Single and paired swaps in a nanobody against a Thiomicrorhabdus gamma-glutamylcyclotransferase family protein

The surface that the nanobody covered on its target, a gamma-glutamylcyclotransferase family protein from an unclassified Thiomicrorhabdus, consisted mainly of two helical stretches and the loops leading out of them. It mixed exposed hydrophobic side chains with several acidic ones. All structures and outcomes described here were predicted by computation, and none was checked by experiment.

Target sequence, possibly one domain of the full protein: MNLFTYGSLMFPEVWQRVVRGNYASRKAYVSGMRRFAVKDELYPAVVEGKVEDRVDGVLYGGLNESDLMLLDVFEGDQYVRQTVTVTLEGGETTQAEVYVFKAQFRNLLEDRDWDAGQFGLQYLQEFIQREKDNFDLSRID

Starting nanobody: EVQLVESGGGVVQPGGSLRLSCVASRITFSGRSIAWYRQTPGNQRDWLATILEGDRTVYADSVKGRFTVSRDNAKNTVYLQMNSLRPEDTALYYCRDKGGNYWGQGTLVTVSS

Predicted structure:
Amino acid sequence: MNLFTYGSLMFPEVWQRVVRGNYASRKAYVSGMRRFAVKDELYPAVVEGKVEDRVDGVLYGGLNESDLMLLDVFEGDQYVRQTVTVTLEGGETTQAEVYVFKAQFRNLLEDRDWDAGQFGLQYLQEFIQREKDNFDLSRID
Amino acid sequence: EVQLVESGGGVVQPGGSLRLSCVASRITFSGRSIAWYRQTPGNQRDWLATILEGDRTVYADSVKGRFTVSRDNAKNTVYLQMNSLRPEDTALYYCRDKGGNYWGQGTLVTVSS
Repeated sequence: MNLFTYGSLMFPEVWQRVVRGNYASRKAYVSGMRRFAVKDELYPAVVEGKVEDRVDGVLYGGLNESDLMLLDVFEGDQYVRQTVTVTLEGGETTQAEVYVFKAQFRNLLEDRDWDAGQFGLQYLQEFIQREKDNFDLSRID
Repeated sequence: EVQLVESGGGVVQPGGSLRLSCVASRITFSGRSIAWYRQTPGNQRDWLATILEGDRTVYADSVKGRFTVSRDNAKNTVYLQMNSLRPEDTALYYCRDKGGNYWGQGTLVTVSS
């Protein structure tokens, strides 16, 4: 199973705290979705957007089911997995799962994109500390 | 205000069983992810098990096969059935509603001969 990530899971420091396996990653994007910052949180969400909308991210390939269940636990009740077509560098397409924000929580979205560069440079360590109890694996780091 | 209350903790000999309960007020557990954690003094809380939407269940390797999480929506209650208990299972056990980040106060389990 492939997983398209667009937020904190793009960062190895987060990814490695959730999954147990090692998976190859590639740059990709999904069309027809928009990414937003979540109010008072360091993480983002995506929802269905216009056909011209695009979200850049990272595709992880070949996930086993047990790691997908750990990811479901990590993402929690605000998100649901759904299958989308992603485009890789060079134009190749493939199917992947993506965590989409549930409609009932859309009032928590801010009308701004989430800044992945700022997150990696400034907020990654704070995110890890804030979310330590949301890493459903008993890992100490 | 939302409150989660754990119960069912106690003293048990190695190899014994306990069933913990987590009862919620002011929220409905149906359709929510509810997790069990435990903590020993001076340590980070350890995740044990989660019951997800659709009653899918996920377990930490340390308890898989010995612990079972379940839900009774009519009673607004989540359970943790703990079998084949070991001294290292001695801890304060918490339930958690991840979506609202609500924690109970915990129930103490002591496994000792």

Residues were numbered sequentially along each chain, without an antibody numbering scheme. In the starting model, the binder's CDR2 lay against the target helix bearing Met69, Asp72 and Val73, and CDR1 met Asp77 in the following loop. CDR3 and the framework reached the second stretch, around target Asp133 and Asn134. Each candidate was made from the best design so far, the incumbent, and compared with it.

Candidate 1. G31Q gave a side chain to the binder's Gly31, a CDR1 residue that only grazed target Asp77. For binding to the target, the swap was predicted to be beneficial, and it was carried forward. Gln31 was just as peripheral as the glycine. Elsewhere, binder Lys98 exchanged its packing on target Asn134 for a hydrogen bond and lost its bond to the backbone of target Val73. The contacts offered no clear explanation for the gain.

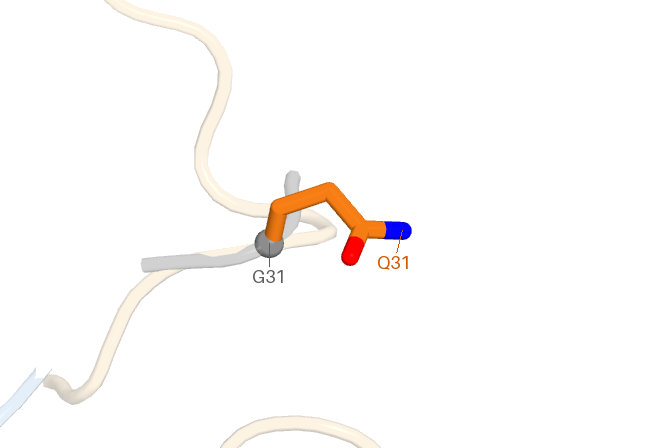
The G31Q site, with no target residue near enough to draw; close-ups show the old side chain in gray, the new one in orange and target residues in blue. Throughout, dashed lines are the polar contacts of just the one model drawn; some don't hold up in repeat predictions, and the text doesn't count them.

Candidate 2. L52F put an aromatic ring in place of CDR2 Leu52, which rested on Asp72 and Val73 of the target helix. The swap was a large predicted loss for binding. Phe52 touched the same residues, but the pose shifted. Binder Thr50 left target Val73 and binder Lys98 lost its hydrogen bond to target Asn134, while a salt bridge appeared between binder Asp46 and target Arg139. The rigid ring was probably too bulky to fit without displacing its neighbors.

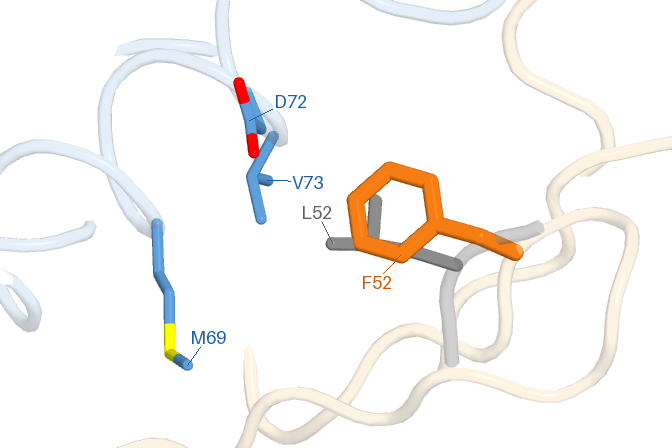
L52F beside target Met69, Asp72 and Val73.

Candidate 3. T50I and R96P were made together. In CDR2, Thr50 lay against target Val73; in CDR3, Arg96 hydrogen-bonded to target Asn134. The predicted summary for the pair was a major setback. No reliable binding arrangement emerged. Proline could not have kept the arginine's bond and may have distorted the base of CDR3, but the harm could not be assigned to either swap alone.

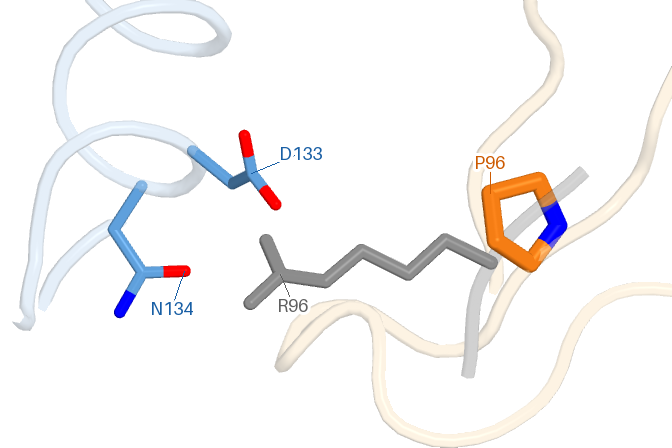
R96P with target Asp133 and Asn134.

Candidate 4. L52T placed a shorter, polar side chain where CDR2 Leu52 met target Asp72 and Val73. With this variant, binding was expected to decrease sharply relative to the incumbent. The complex could not be modelled with confidence. Threonine branches right next to the backbone and probably lacked the reach and hydrophobic surface to cover this part of the helix.

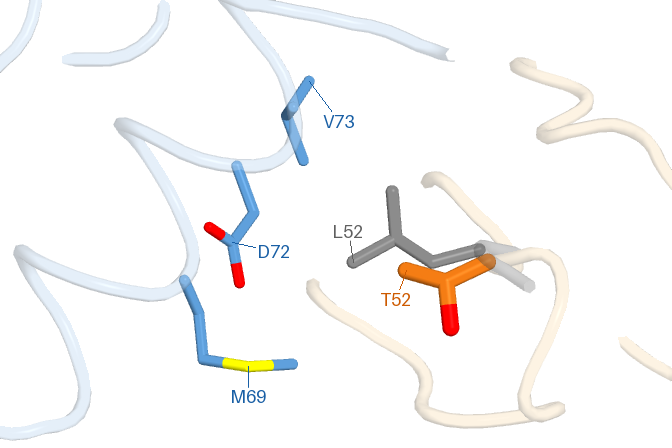
L52T overlaid on the incumbent's pose, with target Met69, Asp72 and Val73.

Candidate 5. T50H and V58L enlarged two CDR2 residues: Thr50, which touched target Val73, and Val58, which sat against target Met69, Leu70 and Val73. The predicted affinity trailed the incumbent's by a wide margin, and the binder's placement became uncertain. Extra bulk may have crowded a snug hydrophobic patch, although the two effects were not separated.

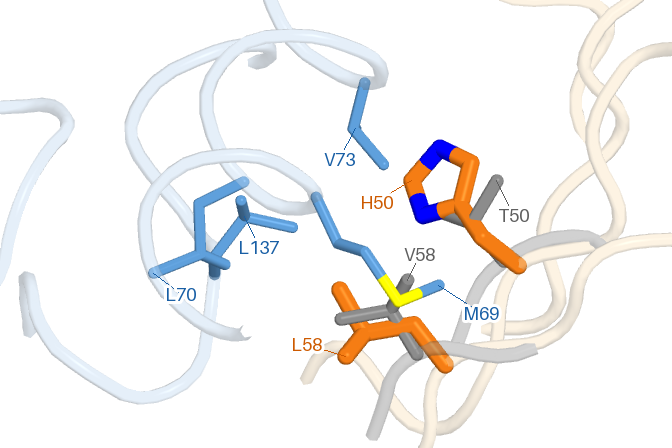
V58L and T50H facing target Met69, Leu70, Val73 and Leu137.

Candidate 6. R56S shortened CDR2 Arg56, which leaned on target Met69 and formed a salt bridge with target Asp72, while lying near the like-charged target Arg81. With serine swapped in, the nanobody ended up a much weaker binder in the prediction. It had no dependable pose. The salt bridge and packing were likely worth more than any relief from repulsion by Arg81.

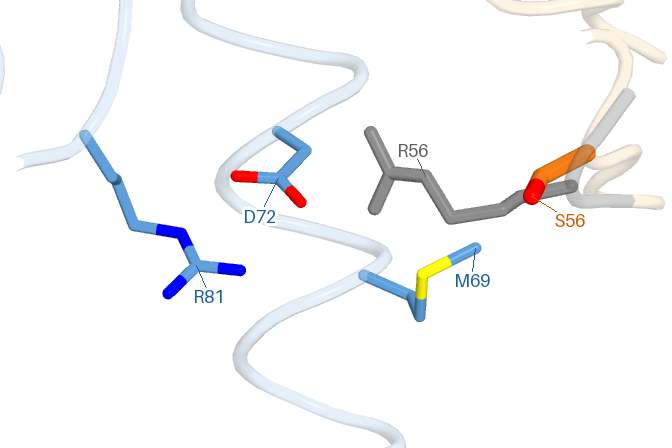
R56S near target Met69, Asp72 and Arg81.

Candidate 7. S33I replaced CDR1 Ser33, which hydrogen-bonded to target Asp77 through both its backbone and its side chain. For modelled binding, the swap was very harmful. Ile33 pressed against target Gly76 and Asp77 without either bond. Target Val73 also gained contact with binder Lys98 and lost it with binder Val58. A branched hydrocarbon seemed a poor neighbor for an aspartate, whose charge is best met by polar groups or water.

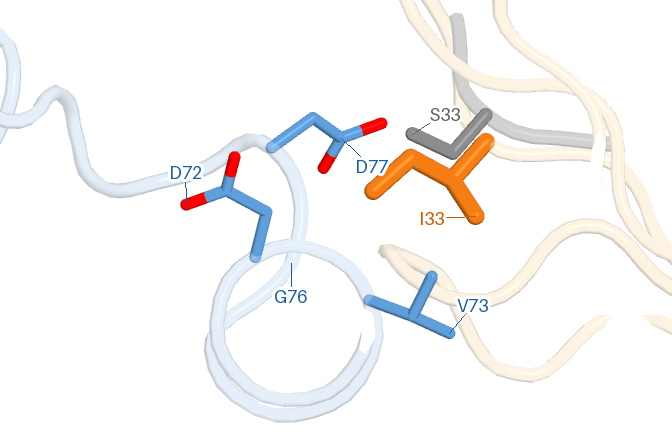
S33I with target Asp72, Val73, Gly76 and Asp77.

Candidate 8. R56Y put tyrosine in place of CDR2 Arg56, the partner of target Asp72 and Met69. This was computed to be a severe loss for binding, and no convincing complex was found. Tyrosine offered size and a hydroxyl but no positive charge. Taken with the serine result, this suggested that the pairing with Asp72 mattered more than filling the space.

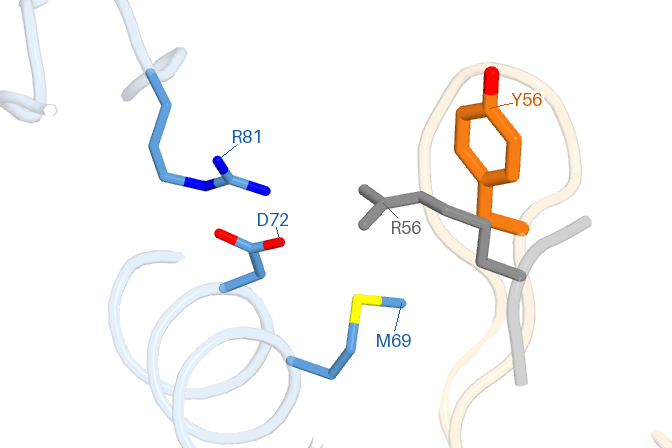
R56Y alongside target Met69, Asp72 and Arg81.

Candidate 9. S33N and R56L changed both the CDR1 serine that bonded to target Asp77 and the CDR2 arginine that engaged target Asp72 and Met69. In summary, the prediction was a large setback. The binder adopted a different pose, with Leu56 against target Ile140. Asn33 kept a backbone hydrogen bond to Asp77 and lay against it. Given the earlier swaps at position 56, removal of the arginine was the likelier cause.

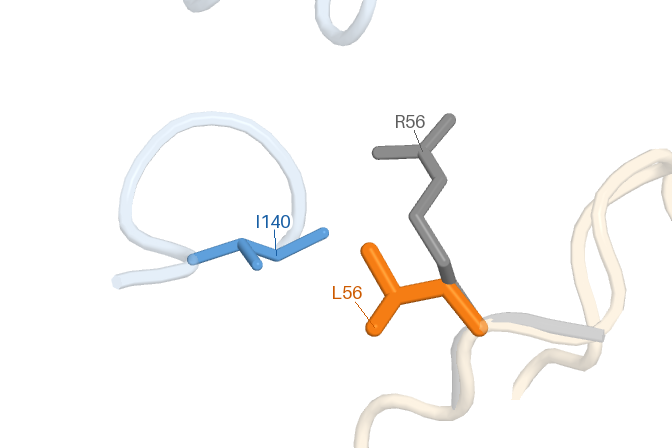
R56L with target Ile140, the old binder superposed on the new pose.

Candidate 10. R32E reversed the charge of CDR1 Arg32, which brushed target Asp77, and L52G removed the CDR2 side chain lying on target Asp72 and Val73. Binding was expected to fall far below the incumbent's. The model settled on no trustworthy pose. Glutamate might have repelled Asp77, and glycine might have left a gap over the helix; either could have been responsible.

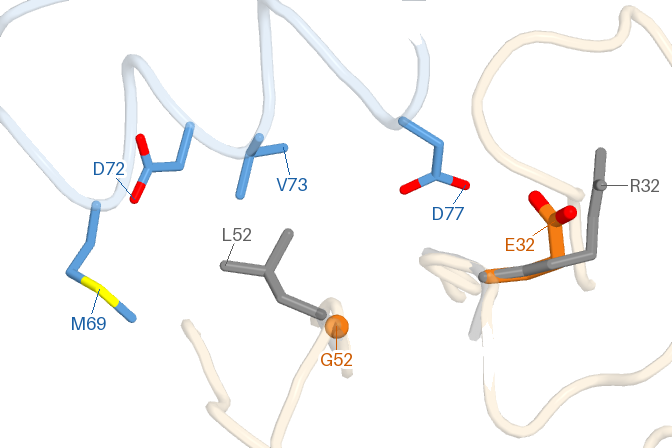
L52G and R32E overlaid on the incumbent's pose, with target Met69, Asp72, Val73 and Asp77.

Candidate 11. L52K introduced a positive charge at CDR2 Leu52, next to target Asp72 and Val73. The affinity predicted for it trailed far behind the incumbent's, and its position on the target was unresolved. Although an acidic partner was close by, binder Arg56 already paired with it in the incumbent. Placing another charge against hydrophobic Val73 probably cost more than it returned.

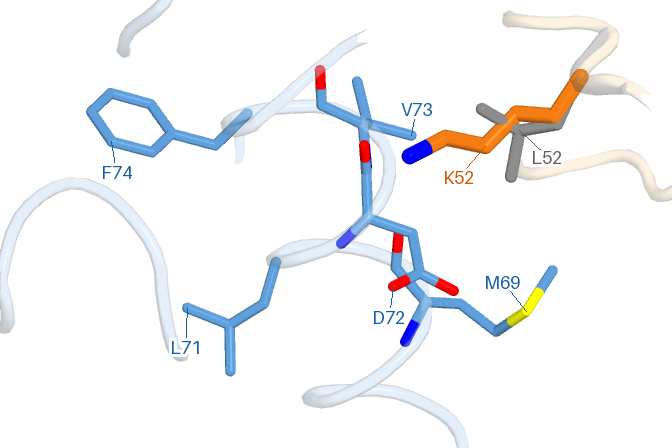
L52K set onto the incumbent's pose, among target Met69, Leu71, Asp72, Val73 and Phe74.

Candidate 12. K98R exchanged one basic residue for another in CDR3. Lys98 hydrogen-bonded to the target's Phe74 backbone and Asn134, and touched its Gly76. With arginine swapped in, the nanobody ended up a stronger predicted binder and became the incumbent. Arg98 retained the Phe74 bond and the Gly76 contact, and now lay against Asn134 in place of bonding to it. Its broad, flat guanidinium group may have filled the space between the two target stretches better, while keeping a positive charge near the end of a helix, where backbone carbonyls are exposed.

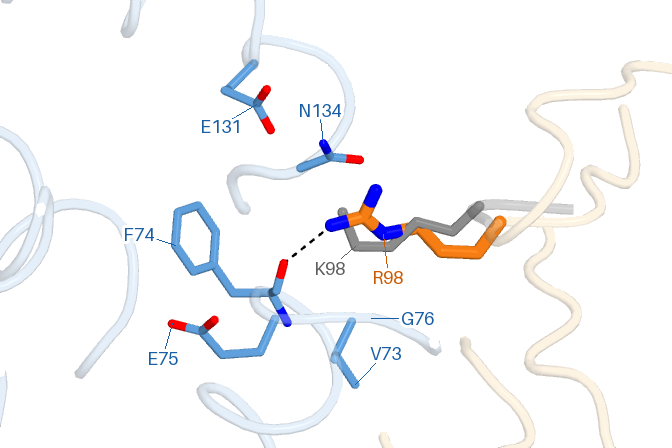
K98R with target Val73, Phe74, Glu75, Gly76, Glu131 and Asn134.

Candidate 13. L52V trimmed CDR2 Leu52, the residue over target Asp72 and Val73, while keeping it hydrophobic. The effect on predicted binding was strongly harmful, with no well-defined pose. Valine resembles threonine in shape, so their similar outcomes suggested that hydrophobicity was not enough here. The side chain apparently needed length too.

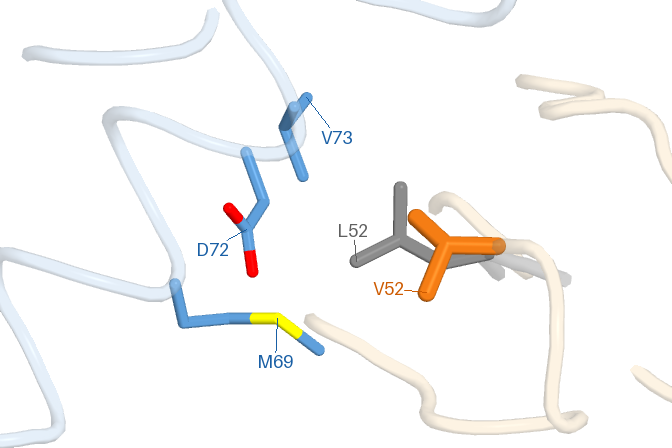
L52V opposite target Met69, Asp72 and Val73.

Candidate 14. G99L added a hydrophobic side chain at CDR3 Gly99, which had only marginal contact with target Asp77. It was a predicted gain for binding and was kept. Leu99 rested on target Asp77 and Phe105. Binder Arg98 added a hydrogen bond to the target's Val73 backbone, and binder Asp97 no longer lay close to the like-charged Asp77. Both the new hydrophobic contact and the reduced repulsion could have contributed.

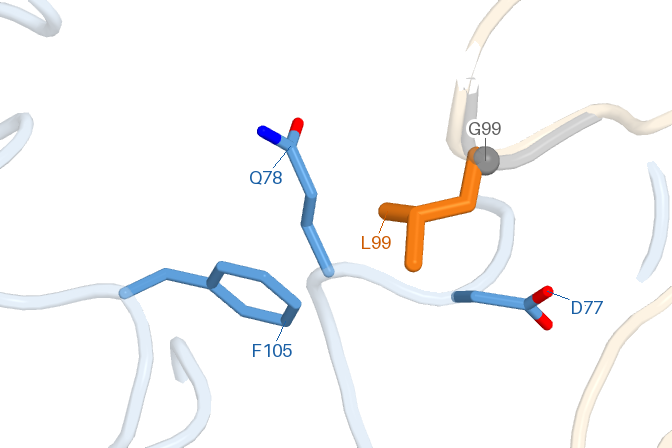
G99L with target Asp77, Gln78 and Phe105.

Candidate 15. S33N and L52M altered CDR1 Ser33, bonded to target Asp77, and CDR2 Leu52, seated on target Asp72 and Val73. The computed summary was an improvement, and both swaps passed into the incumbent. Asn33 kept the backbone bond to Asp77, with packing in place of the side-chain bond. Met52 held the leucine's contacts and extended to target Met69, while binder Leu99 gained a backbone hydrogen bond to Asp77. Binder Glu53 lost its salt bridge to target Lys102, and binder Arg98 gave up its Val73 bond and its packing on Asn134. Methionine's flexible reach plausibly helped, but neither swap was tested alone.

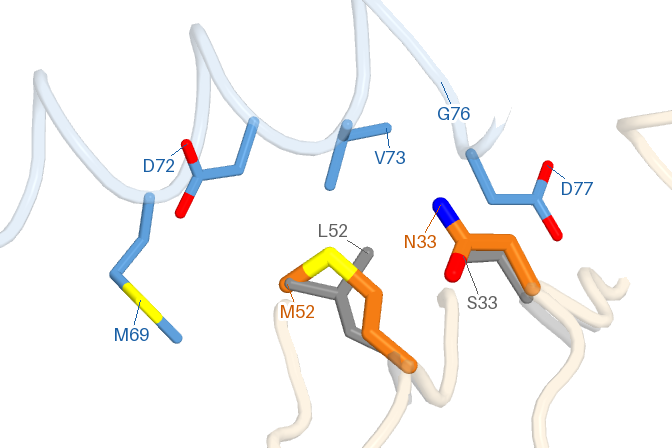
L52M and S33N with target Met69, Asp72, Val73, Gly76 and Asp77.

Candidate 16. N33V replaced CDR1 Asn33, which lay against target Asp77 and bonded to it through the backbone. Binding was expected to drop steeply relative to the incumbent. No credible docking was obtained. Like isoleucine earlier, valine brought a nonpolar side chain branched at the beta carbon, which may have fitted poorly beside the acidic loop.

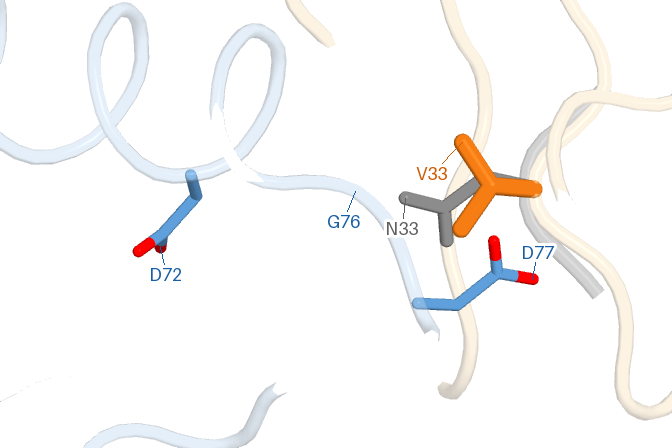
N33V superposed on the incumbent's pose, with target Asp72, Gly76 and Asp77.

Candidate 17. L99K put a charge on CDR3 Leu99, which touched target Asp77, Gln78 and Phe105 and made a backbone hydrogen bond to Asp77. Its modelled affinity fell well short of the incumbent's. Lys99 still reached Gln78 and Phe105, but lost Asp77 altogether despite their opposite charges. Binder Asp97 again approached Asp77, binder Arg45 lost its salt bridge to target Asp133, and binder Met52 left target Met69. The return of the salt bridge between binder Glu53 and target Lys102 evidently did not compensate. The site seemed better served by a hydrophobic side chain.

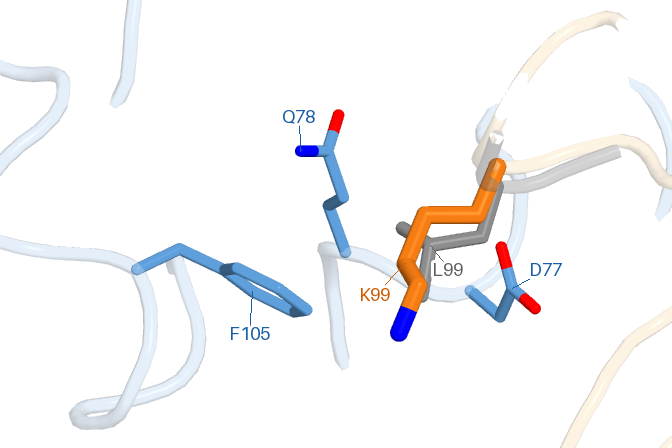
L99K near target Asp77, Gln78 and Phe105.

Candidate 18. N33I placed isoleucine at CDR1 Asn33, the neighbor of target Asp77. With this swap, the nanobody ended up a weaker binder in the model. Ile33 kept the backbone bond to Asp77 and touched it and target Gly76. Binder Arg98 regained its Val73 bond and Asn134 packing, but framework Trp47 came away from target Leu70 and Val73. The retained backbone bond might explain why the loss was milder than with S33I, though the two were measured against different incumbents in the calculations.

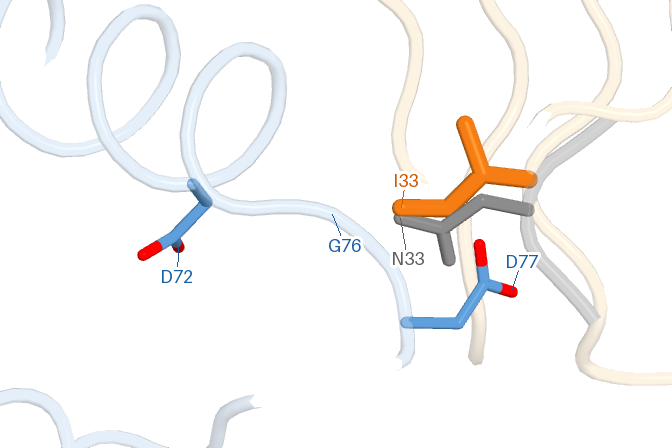
N33I with target Asp72, Gly76 and Asp77.

The best design overall was candidate 15, carrying G31Q, S33N, L52M, K98R and G99L. It was predicted to bind far better than the starting nanobody, and its interface was modelled with confidence.

Final sequence: EVQLVESGGGVVQPGGSLRLSCVASRITFSQRNIAWYRQTPGNQRDWLATIMEGDRTVYADSVKGRFTVSRDNAKNTVYLQMNSLRPEDTALYYCRDRLGNYWGQGTLVTVSS

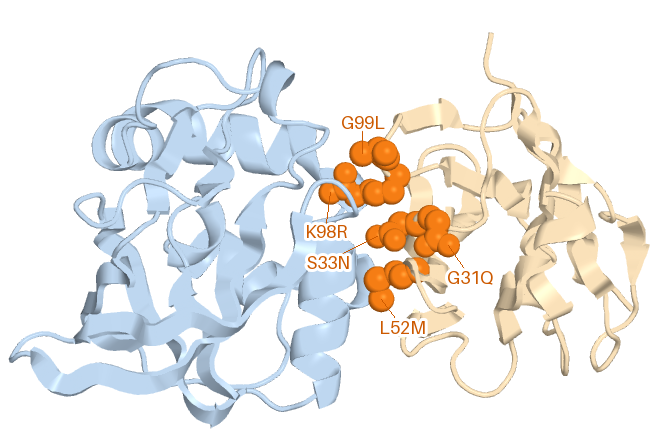
The whole final complex, with the target in pale blue, the binder in pale orange and side chains that differ from the start as orange spheres.

On the target helix, the predictions favored hydrophobic cover for Met69, Leu70 and Val73, supplied by binder Trp47, Thr50, Met52 and Val58. Position 52 suited a fairly long, flexible, nonpolar residue such as leucine or methionine; short, aromatic and charged replacements all fared badly. Arginine was favored at binder position 56, where it paired with target Asp72.

Along the adjoining target loop, the models preferred backbone hydrogen bonds to Asp77 and a small polar residue, serine or asparagine, at binder position 33. They favored arginine at 98, reaching the target's Phe74 backbone and Asn134, and leucine at 99, against target Phe105. Glutamine at 31 was favored for no evident reason. The framework also contributed, with Tyr37, Arg45 and Trp103 around target Asp133 and Asp61 paired with target Arg20, but those positions were never varied.

The predictions argued against valine or isoleucine at binder position 33, lysine at 52 or 99, and uncharged residues at 56. On the weaker evidence of paired swaps, they also discouraged enlarging Thr50 and Val58, putting proline at 96, or placing an acid at 32 near target Asp77.